# A minibinder against a matrixin family metalloprotease

The starting design was a 74-residue minibinder set against a matrixin family metalloprotease from the Terrabacteria group. All structures and outcomes here were computed, and none was tested experimentally.

Target sequence, possibly one domain of the protein: MKMAAASVSAMAFGISFMGSAPASAHFLGNDSVDDREIRWEDETRYDDARKHAINAWDNSSLNRINIAPDAWNTVADLEWRDSNRTDVTWDGLWKPRSGADAIYLNVRYLKDYGKTKRRGVATHELGHALGLAHSYRGQIMVNNTPDRGSLTTPQSHDKADYHSLWG

Starting binder sequence: MSERLRQIVDEGTDLFMEGASDEEIKKFYEQMAKEYPEFAEFLRKLANAKNAYEMMMILQEAGFMQVDWRFLPQ

In silico complex, binder last:
């Protein structure tokens, strides 16, 4: 008798078969979601990357969380911000905060990237805002920029994690 | 996670993102460790980080941020 994945939700025993093997769930335990929405404010110069990331996580296939701009009658859940730090080599980060949480995009490195790479960074950070932890090579949530390569959208494990959290 | 500690880290992060020097950030966390003895061990750990890289690793490990590294931290 196999125990169900009743332990913490971070890992599950999977079926090993090519192309269909389930992978362990990868959750932060925190997110920017409030009442199935992420209402955001924009302070980044990377509008294309932001728009792409939103469409990548909010579309006909990934439709459990409404990712929409903040309105006058709502309190923002998330702010898109730029940063310019050279003393640590990071592309982006997501940070929970008192008030609106933040995605920071590091201009120091993004200024030299093309559109595809900027989009990958933004999509990765919005995945954190949806509660996803780092995961595997081949997924948008892989834990470093070189291994993400040219990916700009959630892949199969990313989508599985999303649906495990949000339905 | 304490709301007061989160607010302190938010302020320290704002200083960092605005370009504050390692010394300015160190002084900030040292001052906060004095003002909030209940958080002093953690805040002194941040103040004593060797550089911004170590500080960000401490913050990530404690759940205050999730970092998309250009290269995996050493």
């Amino acid at each position: 008798m196999k125990m169900a994945a009743a332990s913490v939700s971070a890992m599950a025993f999977g079926i090993s078969f090519m192309g269909s093997a389930p992978a362990s769930a990868h959750f932060l335990g925190n997110d920017s979601v409030d009442d199935r929405e992420i209402r955001w404010e924009d302070e980044t110069r990377y509008d294309d990357a932001r728009k792409h990331a939103i469409n990548a996580w909010d579309n006909s296939s990934l439709n459990r969380i409404n990712i929409a701009p903040d309105a006058w009658n709502t309190v923002a859940d998330l702010e898109w911000r730029d940063s310019n730090r050279t003393d640590v080599t990071w592309d982006g980060l997501w940070k929970p905060r008192s008030g609106a949480d933040a995605i920071y995009l590091n201009v120091r490195y993004l200024k030299d990237y093309g559109k595809t790479k900027r989009r990958g960074v933004a999509t990765h950070e919005l995945g954190h805002a949806l509660g996803l932890a780092h995961s595997y090579r081949g997924q948008i949530m892989v834990n470093n920029t070189p291994d993400r390569g040219s990916l700009t959208t959630p892949q199969s494990h990313d989508k599985a994690d999303y649906h495990s959290l949000w339905g | 996670m304490s709301e007061r500690l989160r607010q302190i880290v938010d302020e320290g992060t704002d200083l960092f993102m605005e370009g504050a020097s390692d010394e300015e950030i160190k002084k900030f966390y040292e001052q906060m460790a004095k003002e909030y003895p209940e958080f002093a061990e953690f805040l002194r750990k941040l103040a004593n980080a060797k550089n911004a890289y170590e500080m960000m690793m401490i913050l990530q490990e404690a759940g205050f941020m999730q970092v998309d590294w250009r290269f995996l931290p050493q």

The binder's helix 1 lay along a basic patch of the target, where binder D10 paired with target K95, and binder D14 with target R81 and R97. Helix 4 rested against target V88 and W90. A short binder strand, Q66 to W69, made backbone hydrogen bonds with target D91, G92, W94 and T145, and a loop continued from it past target T89.

Each candidate was made from the best design so far, called the parent, and compared with it.

## Helix 1 and the target loop at S98

The first candidate carried R6M, replacing a helix 1 arginine that lay against target R97. The replacement was predicted to be beneficial and was carried forward. Methionine kept that contact and also reached target P96 and S98. An uncharged, flexible side chain probably suited this spot because it could cover the loop without putting one positive charge beside another.

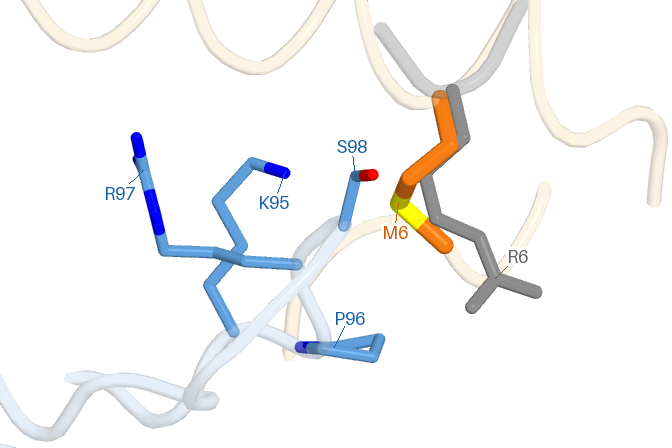
R6M beside target K95, P96, R97 and S98, with the old side chain in gray, the new one in orange and target residues in blue. In every panel, a dashed line is a polar contact in that particular model; only those that persist from model to model count as bonds in the text.

E3A shortened a glutamate near the start of helix 1 that hydrogen-bonded to target S98. It was predicted to be neutral, and the parent stayed. Alanine had no steady contact with the target, and binder M6 lost touch with target S98, so these interactions apparently contributed little.

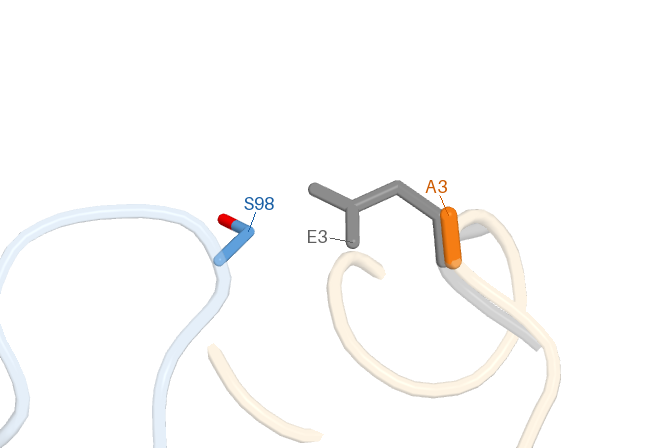
E3A beside target S98.

Q7R and D10S came together in helix 1. Binder Q7 had only grazed target S98, while D10 had a salt bridge to target K95, a contact with R97 and a hydrogen bond to the S98 backbone. The pair was expected to hurt badly and was dropped. The new arginine leaned on target S98, and the serine kept the aspartate's contacts apart from the salt bridge. Binder T13 and D14 picked up bonds to target K95, but D14 lost target R81. Removing an acid and adding a base beside a basic patch may both have been costly, although their effects could not be separated.

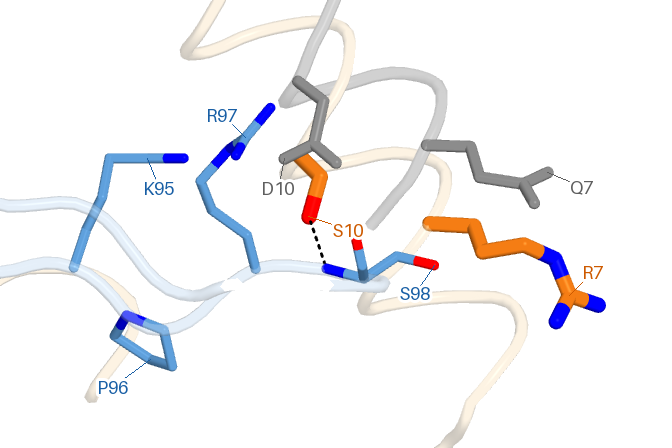
Q7R and D10S with target K95, P96, R97 and S98.

## Around target K95 and R85

M65L altered the loop before the binder's strand, where methionine touched target L93 and K95. This candidate was predicted to be deleterious and was set aside. Leucine reached only K95, and binder V67 also lost target L93 while gaining a backbone hydrogen bond to target H134. The shorter, branched side chain probably covered the nonpolar surface of L93 less well.

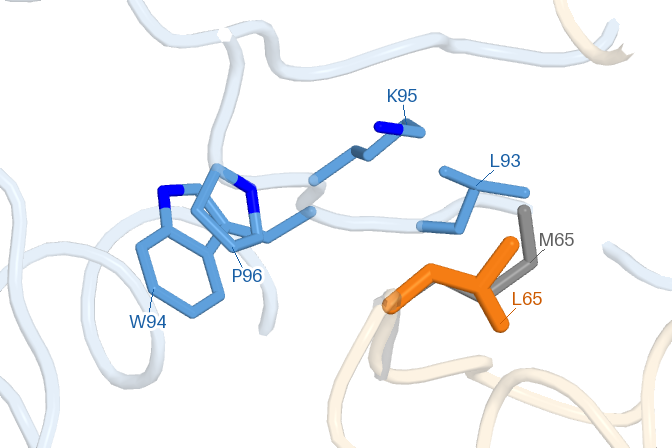
M65L with target L93, W94, K95 and P96.

Another candidate combined D14F and F16I in helix 1. Binder D14 had formed salt bridges with target R81 and R97, and F16 had met target R85 through packing and a backbone hydrogen bond. Together the replacements were predicted to be very harmful, and neither was kept. The binder could not be placed reliably, leaving no new contacts to interpret. Loss of the charge pairing was a plausible cause, but a β-branched isoleucine in the helix could also have contributed.

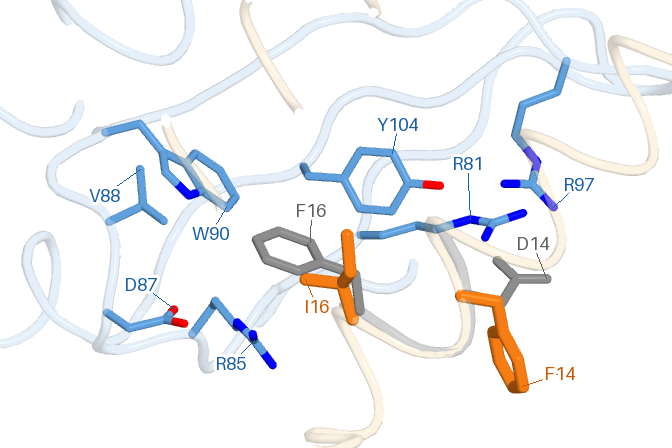
D14F and F16I laid onto the parent's pose, near target R81, R85, W90 and R97.

V9T put a hydroxyl on a helix 1 side chain that had only brushed target K95. It was expected to help, and this candidate became the parent. Threonine, close to valine in shape, hydrogen-bonded to K95 and likely gave the lysine a polar partner without needing more room. Farther away, the backbones of binder V67 and W69 gained bonds to target H134 and N143 respectively, while some packing was lost, so the benefit may not have been wholly local.

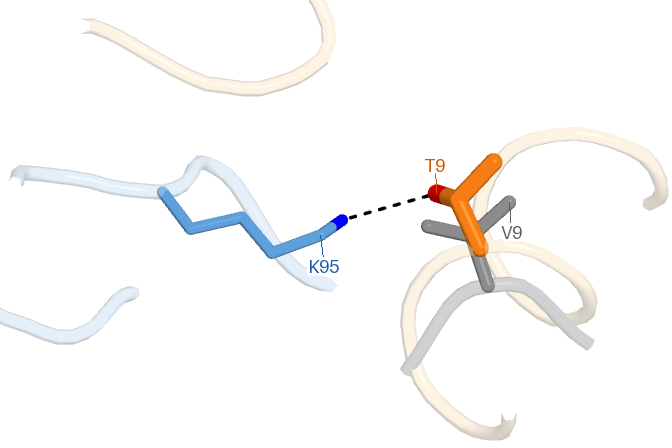
V9T beside target K95.

D10E lengthened the binder acid that paired with target K95 and also contacted R97 and the S98 backbone. The replacement was predicted to be harmful, so aspartate remained. Glutamate formed its salt bridge with target R97 instead and added a hydrogen bond to target S98, which lost its bond to binder E3. Both serine and glutamate had given up the link from position 10 to K95, suggesting that the exact placement of the charge mattered.

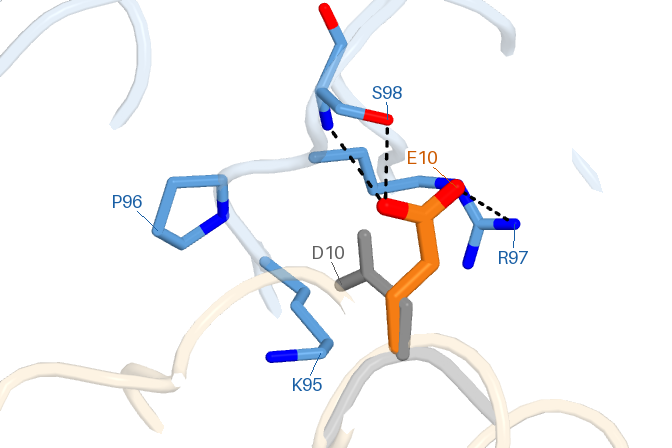
D10E among target K95, P96, R97 and S98.

## The target loops at T89 and S98

Y53N in helix 4 was paired with R70G in the loop after the strand. Binder Y53 had made only marginal contact with target V88. R70 had stretched across target T89, W90, D91 and Y109, hydrogen-bonding to Y113 and, backbone to backbone, to T89. The combination was predicted to be helpful, and both replacements entered the parent.

Asparagine sat against target V88 and hydrogen-bonded to the side chain and backbone of T89. Glycine retained only the backbone bond, while binder D68 gained a hydrogen bond to target T145 and binder W69 settled against target T89 and N143. The small amide may have fitted the target loop better, and glycine may have let the strand adjust, but neither was tried alone.

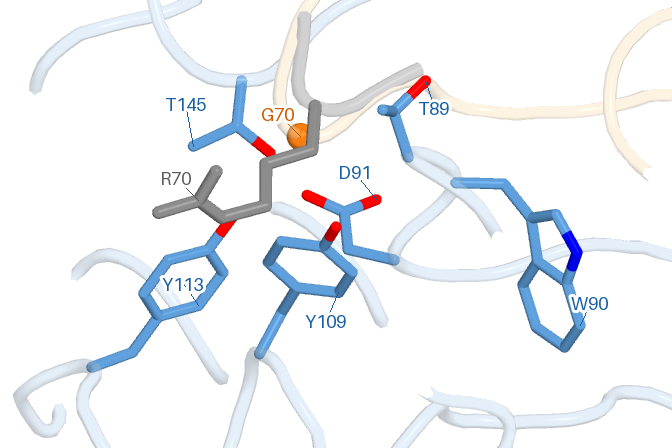
R70G with target T89, W90, D91, Y109, Y113 and T145.

E3Y placed an aromatic ring where the binder's glutamate hydrogen-bonded to target S98. It was predicted to be strongly deleterious and was discarded. No dependable arrangement of the complex emerged. Since alanine had been tolerated here, the ring seemed a likelier cause than the missing glutamate, though the contacts offered no explanation.

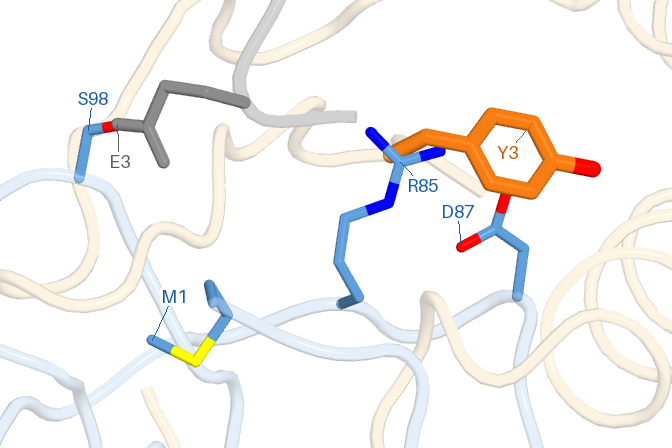
E3Y laid onto the parent's pose, with target M1, R85, D87 and S98.

## The binder's strand and the contact at target R85

W69F reduced the size of a strand residue that touched target T89, W90, N143 and N144 and shared backbone bonds with N143 and T145. The change was predicted to be harmless but offered no gain, so it was not kept. Phenylalanine preserved all of these except the W90 contact. Binder F71 lost its hydrogen bonds to target T89, while binder L72 gained contact with target P146. The smaller ring seemed able to do most of the same work.

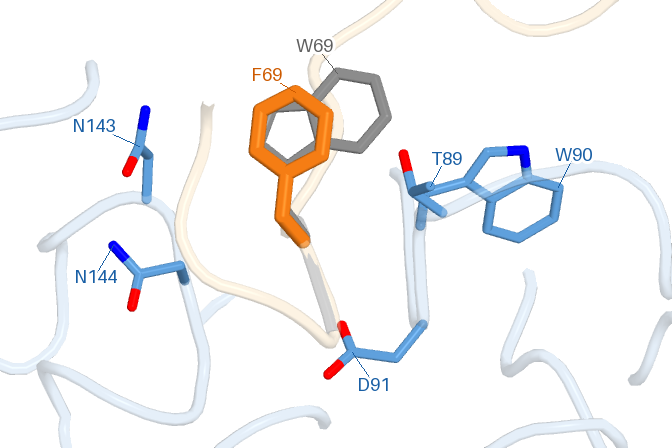
W69F with target T89, W90, D91, N143 and N144.

F16M exchanged the helix 1 phenylalanine that lay against target R85 and bonded to it through the backbone. This was expected neither to help nor to hurt, and the parent stood. Methionine kept both interactions, and binder D22 gained a salt bridge to target R85. An aromatic ring was apparently unnecessary for this contact.

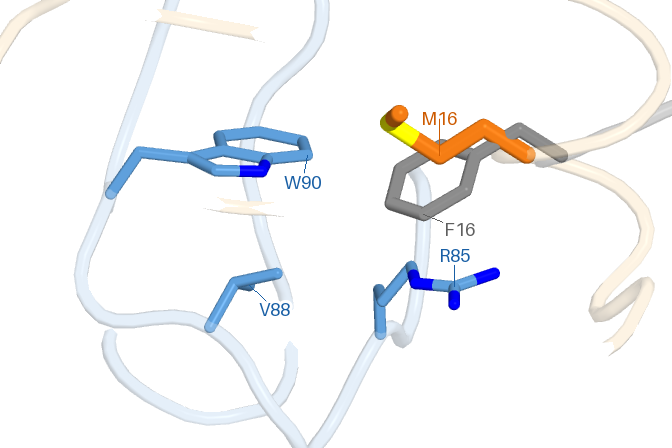
F16M near target R85, V88 and W90.

Q66H was combined with W69F in the strand. Binder Q66 had nestled against target L28, W94 and H128, pairing with the W94 backbone, while W69 lay between the target loops bearing T89 and N143. The candidate was predicted to be neutral and was not adopted. Histidine reproduced the glutamine's contacts, and phenylalanine again lost target W90. The strand's backbone pairing survived at both positions, which may explain the tolerance.

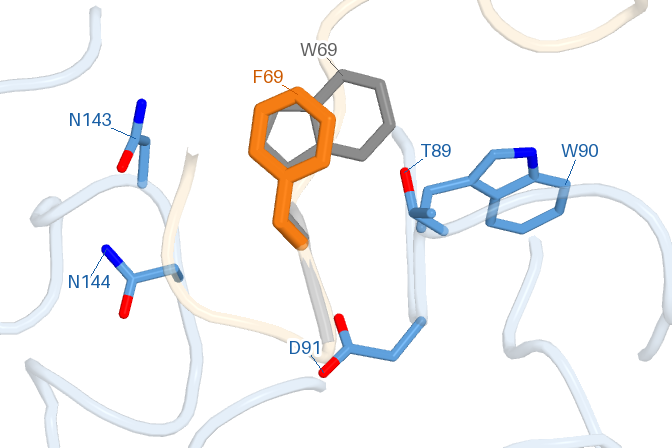
W69F, from the candidate also carrying Q66H, with target T89, W90, D91, N143 and N144.

## The binder's termini and helix 1

M1L changed the binder's first residue, which had no lasting contact with the target. It was expected to make no real difference, and methionine stayed. Leucine found no stable partner either, consistent with a position outside the interface.

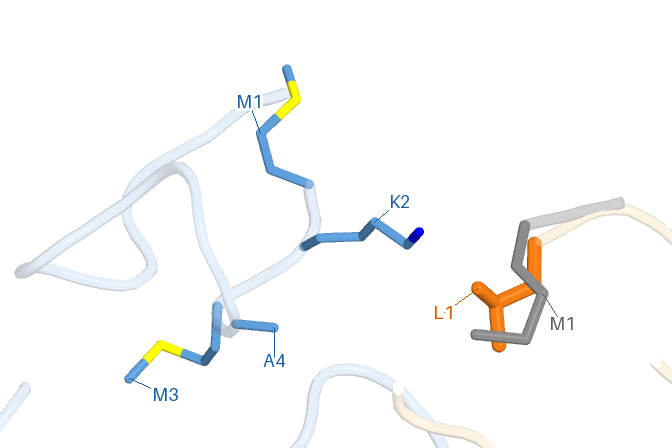
Binder M1L with target M1, K2, M3 and A4.

In the binder's C-terminal loop, F71I replaced a residue that touched target T89 and Y109 and hydrogen-bonded to T89 through its backbone. Predicted to be neutral, it left the parent unchanged. Isoleucine made the same contacts, suggesting that an aliphatic side chain could serve as well as the ring.

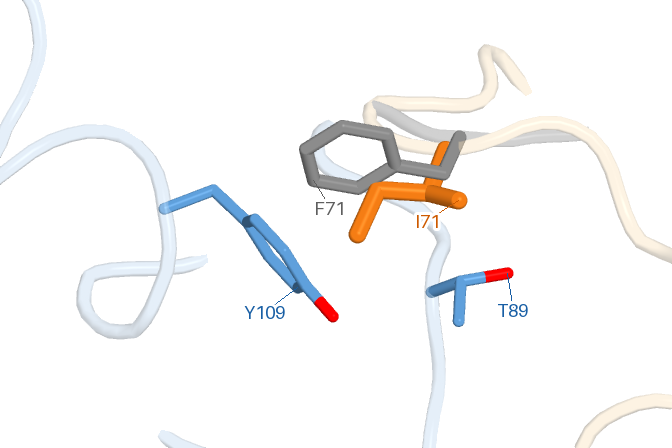
F71I beside target T89 and Y109.

F16L put leucine at the helix 1 position that met target R85 through packing and a backbone bond. It was predicted to be harmless, without enough benefit to be kept. Both interactions persisted, and binder D22 gained a salt bridge to target R85 as binder D14 lost its own to target R81. Tolerance of leucine and methionine pointed toward D14F as the main problem in the earlier pair, although F16I was never tried alone.

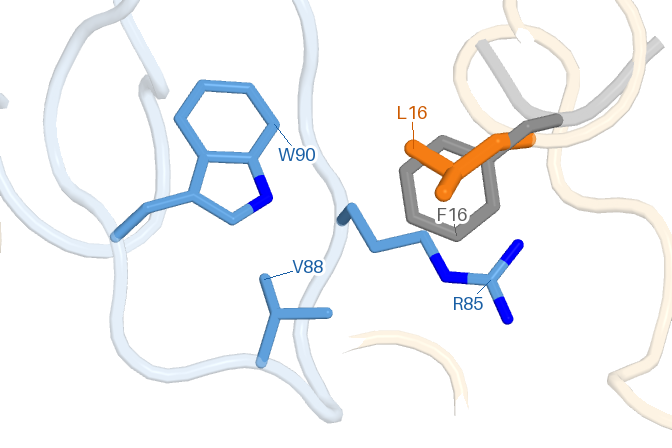
F16L near target R85, V88 and W90.

## The whole interface

The best design carried R6M, V9T, Y53N and R70G. It was predicted to be far better than the start, and its interface was modelled with confidence.

Final binder sequence: MSERLMQITDEGTDLFMEGASDEEIKKFYEQMAKEYPEFAEFLRKLANAKNANEMMMILQEAGFMQVDWGFLPQ

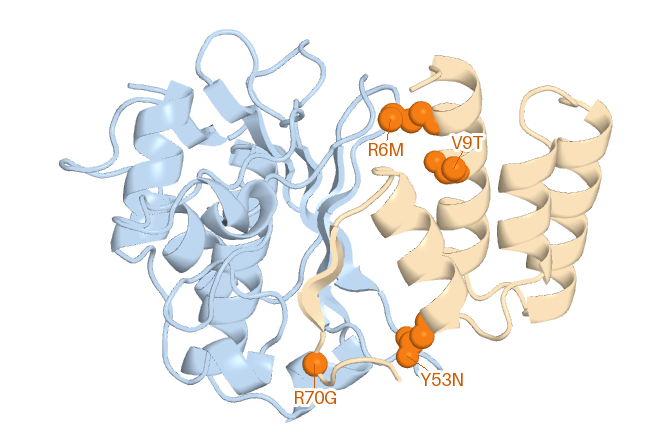
The final complex, with the target in pale blue, the binder in pale orange and side chains that differ from the start as orange spheres.

Along helix 1, the predictions favored a binder that complemented the target's basic patch: aspartate at 10 and threonine at 9 for target K95, uncharged methionine at 6 beside target R97, and probably an acid at 14 for target R81 and R97. They preferred methionine to leucine at binder position 65, over target L93, and favored asparagine at 53 together with glycine at 70 around target T89.

Binder positions 66 to 71 supplied much of the backbone hydrogen bonding and allowed some latitude in side chains: glutamine or histidine at 66, tryptophan or phenylalanine at 69, and phenylalanine or isoleucine at 71. Position 16 likewise accepted phenylalanine, methionine or leucine. The predictions argued against tyrosine at 3, a longer acid at 10, and combinations that stripped helix 1 of an aspartate facing the target's lysine and arginines.